# Substitutions in a minibinder against a mycobacterial anti-anti-sigma factor

The target was an anti-anti-sigma factor from Mycobacteriaceae.

Target sequence: MPPLLTLTSTRTGEGDVVLGAVGEIDLSNVDEFRKAFYDAVAEAEAAGARLVVDFGAVEYVDSAGINVLSAGAEVIHRLIVHPLLKTTFTVSGVTELVAVELASADQAT

Starting binder sequence: SEEAEAEVEAELPPDARIVVRRLYRIRRVYNRIQRRLRRRARRLGGRGGRRVLRIAEPLKRPFLRILDYVIRYLRRVQRAQ

Computed backbone of the complex, before any changes:
């Protein structure tokens, strides 16, 4: 059965576009993530805004999801990462491409 | 960073450290190739530059396959704790 994934697009008070995700990302839903990601890119570009990707509530991402982030890394201002994914994003090398911030303990629960 | 990578290794069992070091070695090779290809793509520009990057796309597969193995391993270790 495919994992649940909820995707949202919001704006901060400073006008940043925030793509938020909740759940898990794998081959079963990565196309939904890719679409939402590039829709958020287009929104940020149209507004002259920065793009933030919030994975603070994402507890699993496979290499397909990592590849989407890596391919679009140049346009990501900041990536917020669930503490469970710290190792994944470190070993994949995403932390060398994107400014990564760990989500707070309050968000991680 | 090297410090973040060292922290990751310190938190893993010894057999997992060996696998992660192997991934780092492969990642370094892949990153070196990518930097060279990006520089060539920038020099060519336009359609020629995009063609260079497109032809190189299959070179990602060995790295992504090993990365996926490592990610699944890390998930199993995390669940066992």
């Amino acid at each position: 059965m495919p994992p649940l994934l909820t995707l949202t697009s919001t704006r901060t008070g400073e006008g940043d576009v925030v793509l938020g995700a909740v759940g898990e990302i794998d081959l079963s839903n990565v196309d939904e993530f890719r679409k939402a990601f590039y829709d958020a890119v287009a929104e940020a570009e149209a507004a002259g805004a920065r793009l933030v990707v919030d994975f603070g509530a994402v507890e699993y991402v496979d290499s397909a999801g990592i590849n989407v982030l890596s391919a679009g890394a140049e346009v990501i201002h900041r990536l917020i990462v669930h503490p469970l994914l710290k190792t994944t994003f470190t070993v994949s090398g995403v932390t060398e491409l994107v400014a990564v911030e760990l989500a707070s303990a309050d968000q991680a629960t | 960073s090297e410090e973040a990578e060292a922290e990751v290794e310190a938190e893993l069992p010894p057999d997992a450290r060996i696998v992660v070091r192997r991934l780092y070695r492969i990642r370094r090779v892949y990153n070196r190739i990518q930097r060279r290809l990006r520089r060539r793509a920038r020099r060519l520009g336009g359609r020629g530059g995009r063609r260079v990057l497109r032809i190189a796309e299959p070179l990602k597969r060995p790295f992504l396959r090993i990365l996926d193995y490592v990610i699944r391993y890390l998930r199993r270790v995390q669940r066992a704790q």

All structures and binding changes described here were predicted by computation, and none was observed experimentally.

## 1. Mutant E5K, K60R, V70A, I71L

In the binder's first helix, Glu5 lay near the target's like-charged Glu96. In its third, Lys60 hydrogen-bonded to target Asn67, Val70 grazed Val91, and Ile71 rested against Tyr60, Asp62 and Thr88.

The modelled interaction weakened, and the starting sequence remained the parent. The mutant could not be placed reliably on the target, so no single substitution could be blamed.

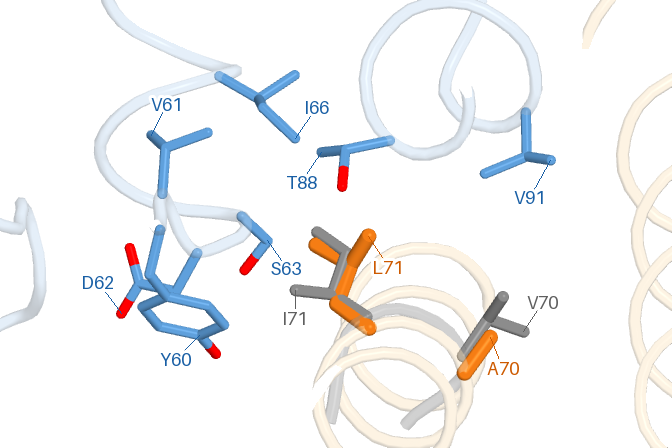
I71L and V70A near target Tyr60, Asp62, Thr88 and Val91, with old side chains gray, new ones orange and target residues blue. These views use one predicted model apiece and draw its polar contacts as dashes; the text follows the consensus of the predictions, so the two can differ.

## 2. Mutant L64F

Leu64, in the binder's third helix, touched only Asn67 of the target.

This time the modelled interaction grew stronger, and the mutant became the parent sequence. Phe64 reached target Ser63 and Ile66 as well as Asn67. Its broad ring probably covered nonpolar surface that leucine had left exposed.

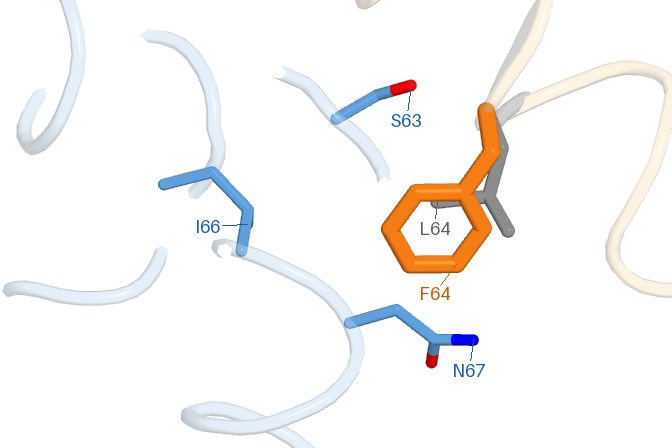
L64F beside target Ser63, Ile66 and Asn67.

## 3. Mutant A4G, R27V, F63L, R72L

Arg27, in the binder's second helix, hydrogen-bonded to the backbone of target Thr90 and Val91 and lay against Gly93. Binder Phe63 touched target Ser92, while Ala4 and Arg72 only brushed Thr90 and Tyr60, respectively.

A much weaker modelled interaction ruled this mutant out. Val27 touched only Ser92, Leu72 met Tyr60, and Gly4 and Leu63 made no lasting contact. Losing arginine's hydrogen bonds was a plausible cause, though it was not tested alone.

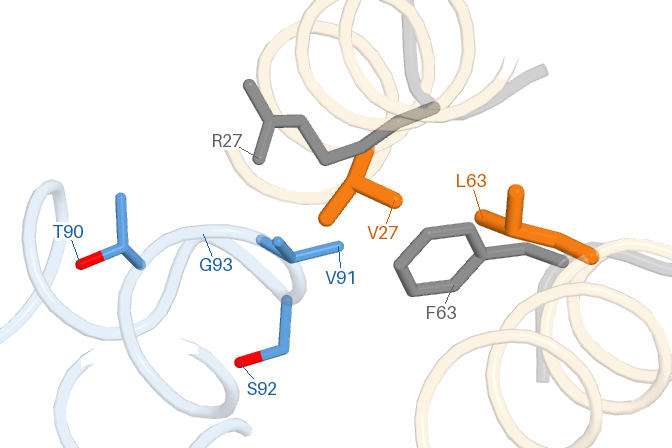
R27V and F63L near target Thr90, Val91, Ser92 and Gly93.

## 4. Mutant R27F, L67M

The binder's hydrogen-bonding Arg27 was replaced together with Leu67, which nestled among target Ser63, Ile66 and Ser92 from the third helix.

The modelled interaction weakened sharply, and the parent sequence stood. Phe27 leaned on Val91 but could not donate side-chain hydrogen bonds, while Met67 kept only Ser92. Either loss could have mattered.

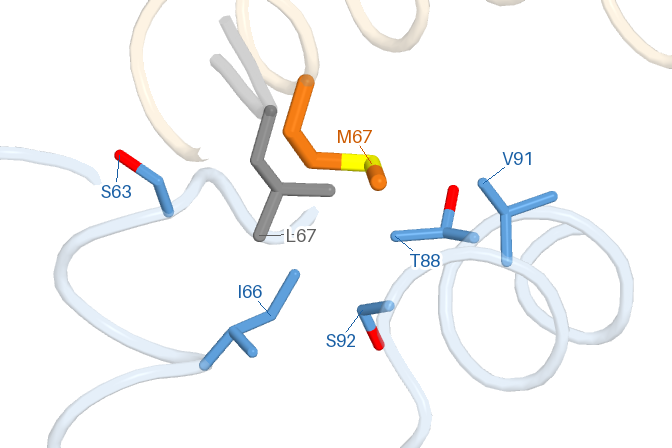
L67M near target Ser63, Ile66 and Ser92.

## 5. Mutant R27F, F64Y

Here R27F, at the binder's link to the Thr90 and Val91 backbone, accompanied a substitution of Phe64, which covered target Ser63, Ile66 and Asn67.

Again the modelled interaction was far weaker, and neither substitution was kept. Tyr64 hydrogen-bonded to Asn67 but lost Ile66, and binder Asn31 gained a bond to the target's Ser92 backbone. These new bonds apparently did not compensate. Suspicion fell on the removal of Arg27, common to mutants 3 to 5.

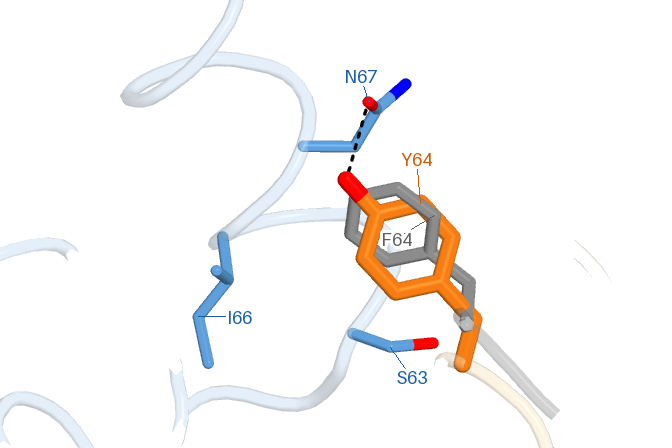
F64Y beside target Ser63, Ile66 and Asn67.

## 6. Mutant Y24F

Tyr24, in the binder's second helix, lay against target Val91.

Removing its hydroxyl left the modelled interaction essentially unchanged, so the parent sequence was retained. Phe24 made the same contact, suggesting that the hydroxyl contributed little, although binder Phe64 slipped off target Ile66.

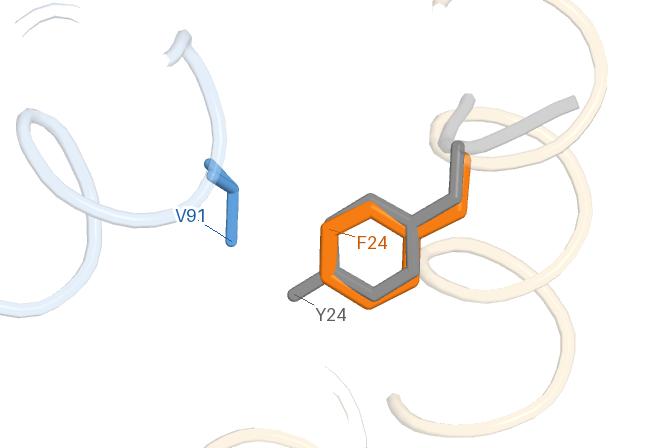
Y24F beside target Val91.

## 7. Mutant Y24W

The same binder tyrosine, resting on target Val91, was enlarged to tryptophan.

The modelled interaction became much weaker, and the substitution was dropped. Trp24 still touched Val91 and even hydrogen-bonded to its backbone, so the contacts did not explain the result. The double ring may have been too bulky.

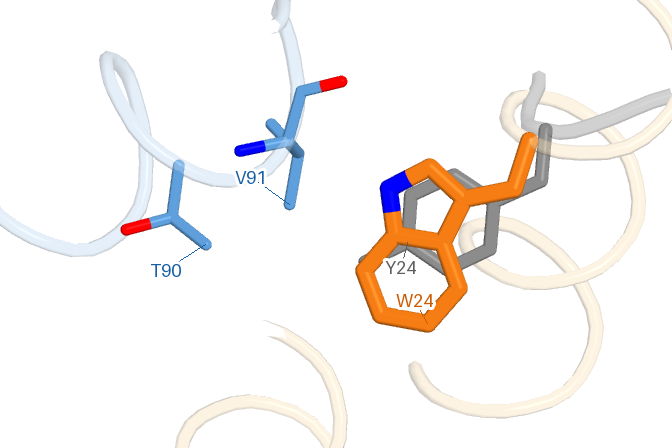
Y24W near target Thr90 and Val91.

## 8. Mutant F64M

Binder Phe64, spanning target Ser63, Ile66 and Asn67, was exchanged for flexible methionine.

With a weaker modelled interaction, this mutant did not displace the parent sequence. Met64 touched only Asn67, as the original leucine had, supporting the idea that the ring's wider coverage helped.

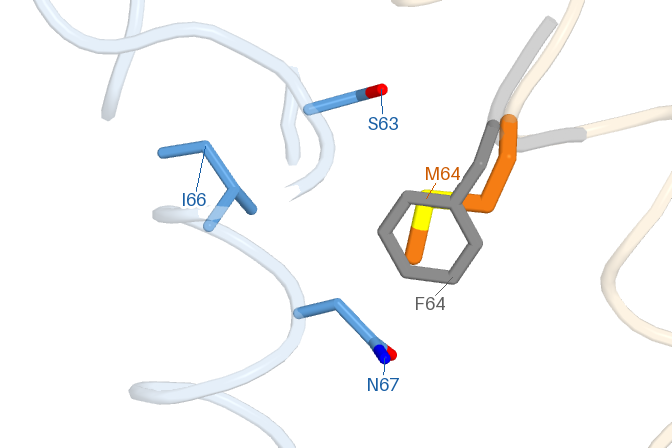
F64M beside target Ser63, Ile66 and Asn67.

## 9. Mutant L67S, L74M

Both leucines belonged to the binder's third helix. Leu67 contacted target Ser63, Ile66 and Ser92, and Leu74 contacted Thr87.

The pair greatly weakened the modelled interaction and was discarded. No dependable binding arrangement emerged. Small, polar serine may have left a gap beside Ile66, but its effect could not be separated from that of L74M.

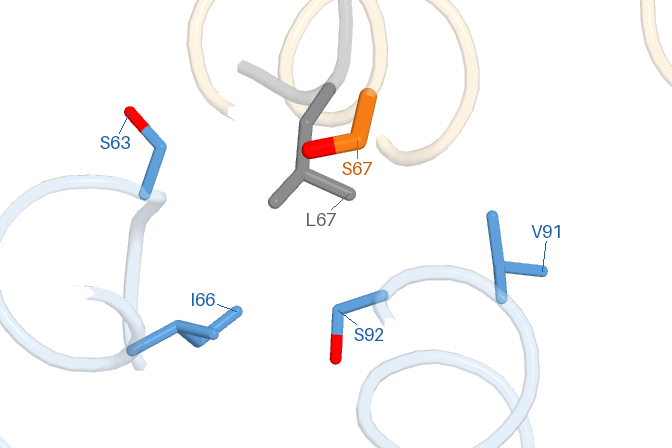
L67S near target Ser63, Ile66 and Ser92.

## 10. Mutant F63E, L67Y

Binder Phe63 and Leu67, a helical turn apart, both touched target Ser92, with Leu67 also reaching Ser63 and Ile66.

The modelled interaction fell steeply in strength, leaving the parent sequence in place. The mutant's position on the target was uncertain. Glutamate may have put a charge where it was poorly accommodated, or tyrosine may have overfilled leucine's space.

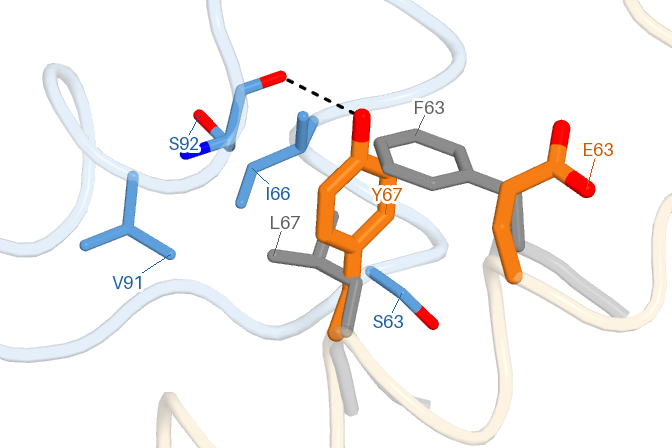
L67Y and F63E near target Ser63, Ile66 and Ser92.

## 11. Mutant L23F, Y24F, F64L, Q78I

Binder Leu23 and Tyr24 both contacted target Val91. Phe64 covered Ser63, Ile66 and Asn67, and Gln78, late in the third helix, skimmed Leu84.

The modelled interaction strengthened, and all four substitutions entered the parent sequence. Both new phenylalanines lay on Val91, and Ile78 met Thr87. Leu64 lost Ile66 but touched Ser63 and Asn67, hydrogen-bonding to Ser63 through its backbone. Elsewhere, binder Ile71 reached Ile66 and Leu74 reached Val91.

Y24F alone had been neutral, and F64L undid an earlier gain. Nonpolar packing by Phe23 or Ile78 was therefore the likelier source of improvement, though neither was isolated.

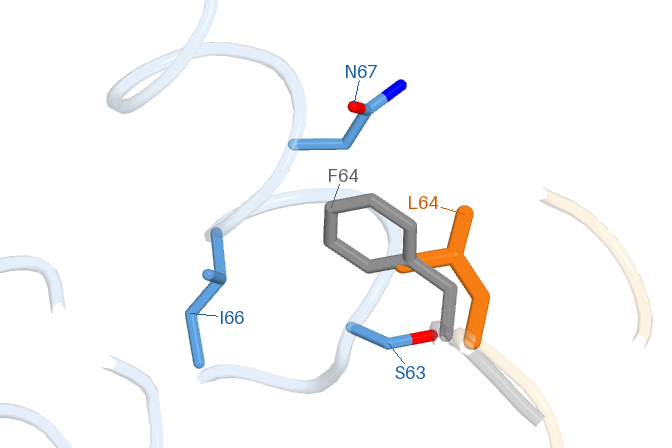
F64L beside target Ser63, Ile66 and Asn67.

## 12. Mutant P58R, D68G

Binder Pro58 had no persistent target contact. Asp68, also in the third helix, hydrogen-bonded to target Ser63 but sat close to the negatively charged Asp62.

The result was a stronger modelled interaction and a new parent sequence. Arg58 made no lasting contact, Gly68 only grazed Ser63, and binder Lys60 bonded to target Asn67. Relief of charge repulsion may have outweighed the lost hydrogen bonds, although replacing proline could also have helped the helix.

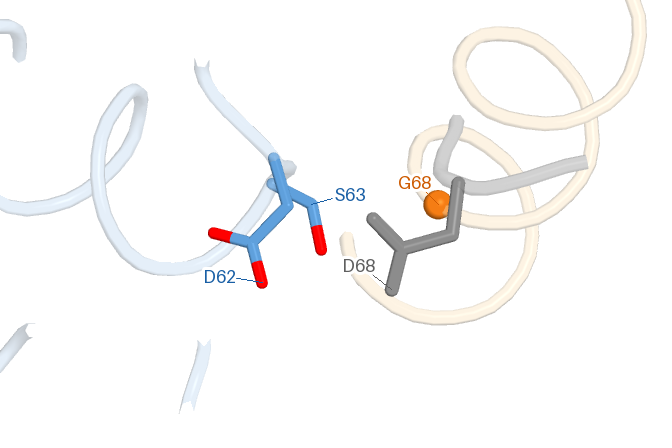
D68G beside target Asp62 and Ser63.

## 13. Mutant L64F, R76P

Binder Leu64 touched target Asn67 and hydrogen-bonded to Ser63 through its backbone. Arg76, in the same helix, had no regular target partner.

Once more the modelled interaction strengthened, and both substitutions were carried forward. Phe64 kept those contacts and added Ile66, while Pro76 made none. Because proline usually disturbs helices and L64F had helped alone, the ring was the more probable cause.

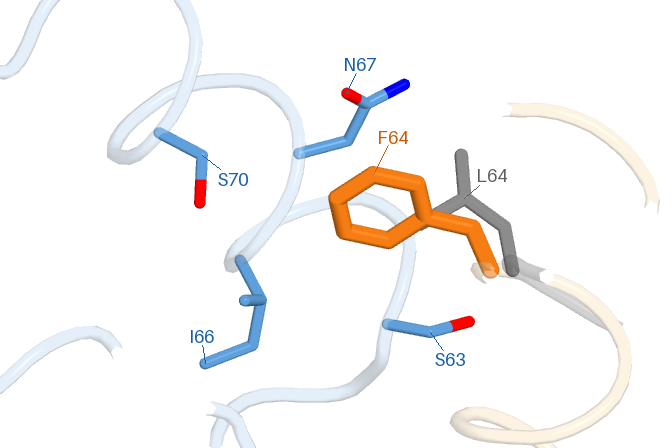
L64F near target Ser63, Ile66, Asn67 and Ser70.

## 14. Mutant F24L, G68P, I71M, R75L

Binder Phe24 touched target Val91, and Gly68 brushed Ser63. Ile71 sat among target Tyr60, Asp62, Ser63 and Thr88, while Arg75 lay against Tyr60 and formed a salt bridge with Glu24.

The modelled interaction was severely weakened, and the mutant was set aside. It had no trustworthy placement. Possible causes included removal of the salt bridge, a poorer fit at position 71 and a helix distorted by Pro68.

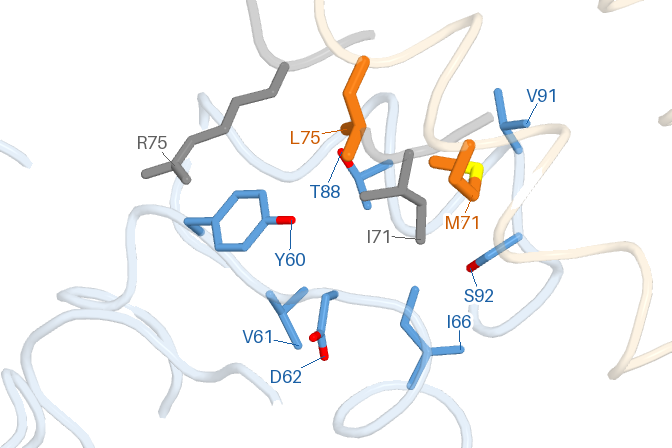
I71M and R75L near target Tyr60, Asp62 and Thr88.

## 15. Mutant F24L, V70A

Binder Phe24 rested on target Val91, which Val70 only just reached from the third helix.

Shrinking both made no appreciable difference to the modelled interaction, and the parent sequence stayed. Leu24 preserved the contact and Ala70 made none. Position 24 evidently did not need a ring, and the weakening in mutants 1 and 14 probably came from their other substitutions.

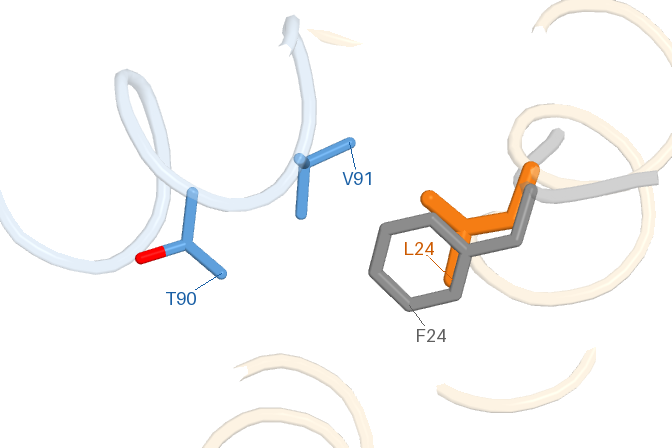
F24L near target Thr90 and Val91.

## 16. Mutant V20L, F23Y, L67K, I78L

Binder Val20 and Phe23 contacted target Val91 from the second helix. Leu67 touched target Ser63, Ile66 and Ser92, and Ile78 touched Thr87.

A far weaker modelled interaction excluded this mutant. Leu20, Tyr23 and Leu78 kept their partners, and Tyr23 added a hydrogen bond to the Val91 backbone. Lys67 shifted toward Val91 and bonded to the Ser92 backbone, abandoning Ser63 and Ile66, while binder Phe64 lost Ile66 and Asn67. A charge in leucine's place plausibly disrupted this patch, though the other substitutions may have contributed.

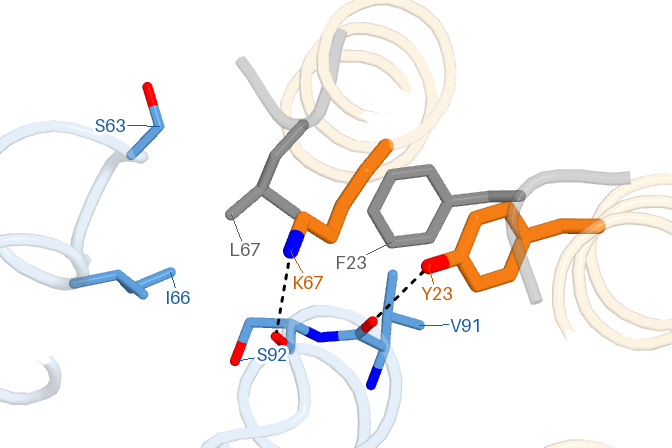
L67K and F23Y near target Ser63, Ile66, Val91 and Ser92.

## 17. Mutant I78L

Binder Ile78, which lay against target Thr87, was replaced on its own.

The modelled interaction held about steady, and isoleucine was retained. Leu78 also touched Thr87, suggesting that either branched side chain served and that I78L had not caused the decline in mutant 16.

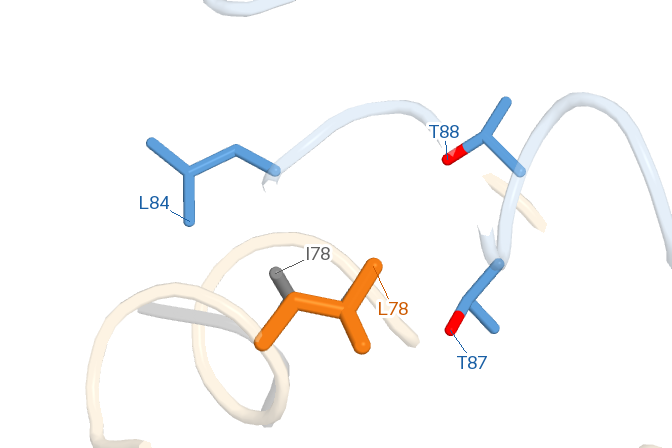
I78L near target Leu84, Thr87 and Thr88.

## 18. Mutant Y73F

Tyr73, in the binder's third helix, made no sustained contact with the target.

The strength of the modelled interaction stayed about the same, as did the parent sequence. Phe73 likewise made no contact, so the hydroxyl presumably had no role at the interface.

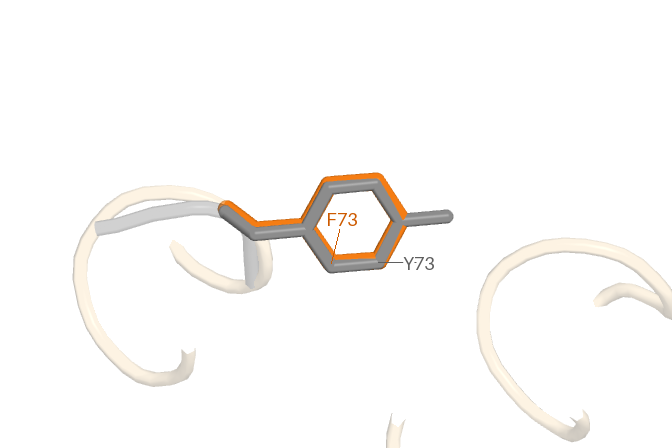
Y73F, with no target residue close enough to be drawn.

## What the predictions favored

Mutant 13 was the best overall, with a confidently predicted interface and a much stronger modelled interaction than the starting binder. It carried L23F, Y24F, P58R, L64F, D68G, R76P and Q78I.

Final binder sequence: SEEAEAEVEAELPPDARIVVRRFFRIRRVYNRIQRRLRRRARRLGGRGGRRVLRIAERLKRPFFRILGYVIRYLRPVIRAQ

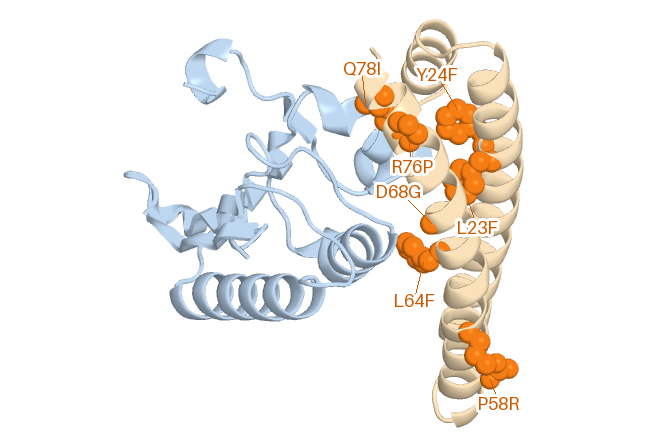
The final complex, with the target pale blue, the binder pale orange and side chains that differ from the start as orange spheres.

The predictions favored nonpolar side chains at two target patches. Around Ser63, Ile66 and Asn67, the binder did best with phenylalanine at 64, the clearest single gain, and leucine at 67. Around Val91 it used Val20, Phe23 and a moderately sized residue at 24, where phenylalanine, tyrosine and leucine all served. Binder Ile71 covered target Tyr60 and Thr88, and isoleucine or leucine at 78 covered Thr87.

Polar contacts flanked these patches. Binder Arg27 bonded to the target backbone at Thr90 and Val91, and Arg75 paired with target Glu24. Binder Glu7 and Glu11 formed salt bridges with target Lys86, but were never varied.

The predictions disfavored tryptophan at binder position 24 and methionine at 64. Less certainly, because the substitutions came in groups, they argued against replacing Arg27, Leu67 or Ile71, and against an acidic residue at 68, next to the target's Asp62.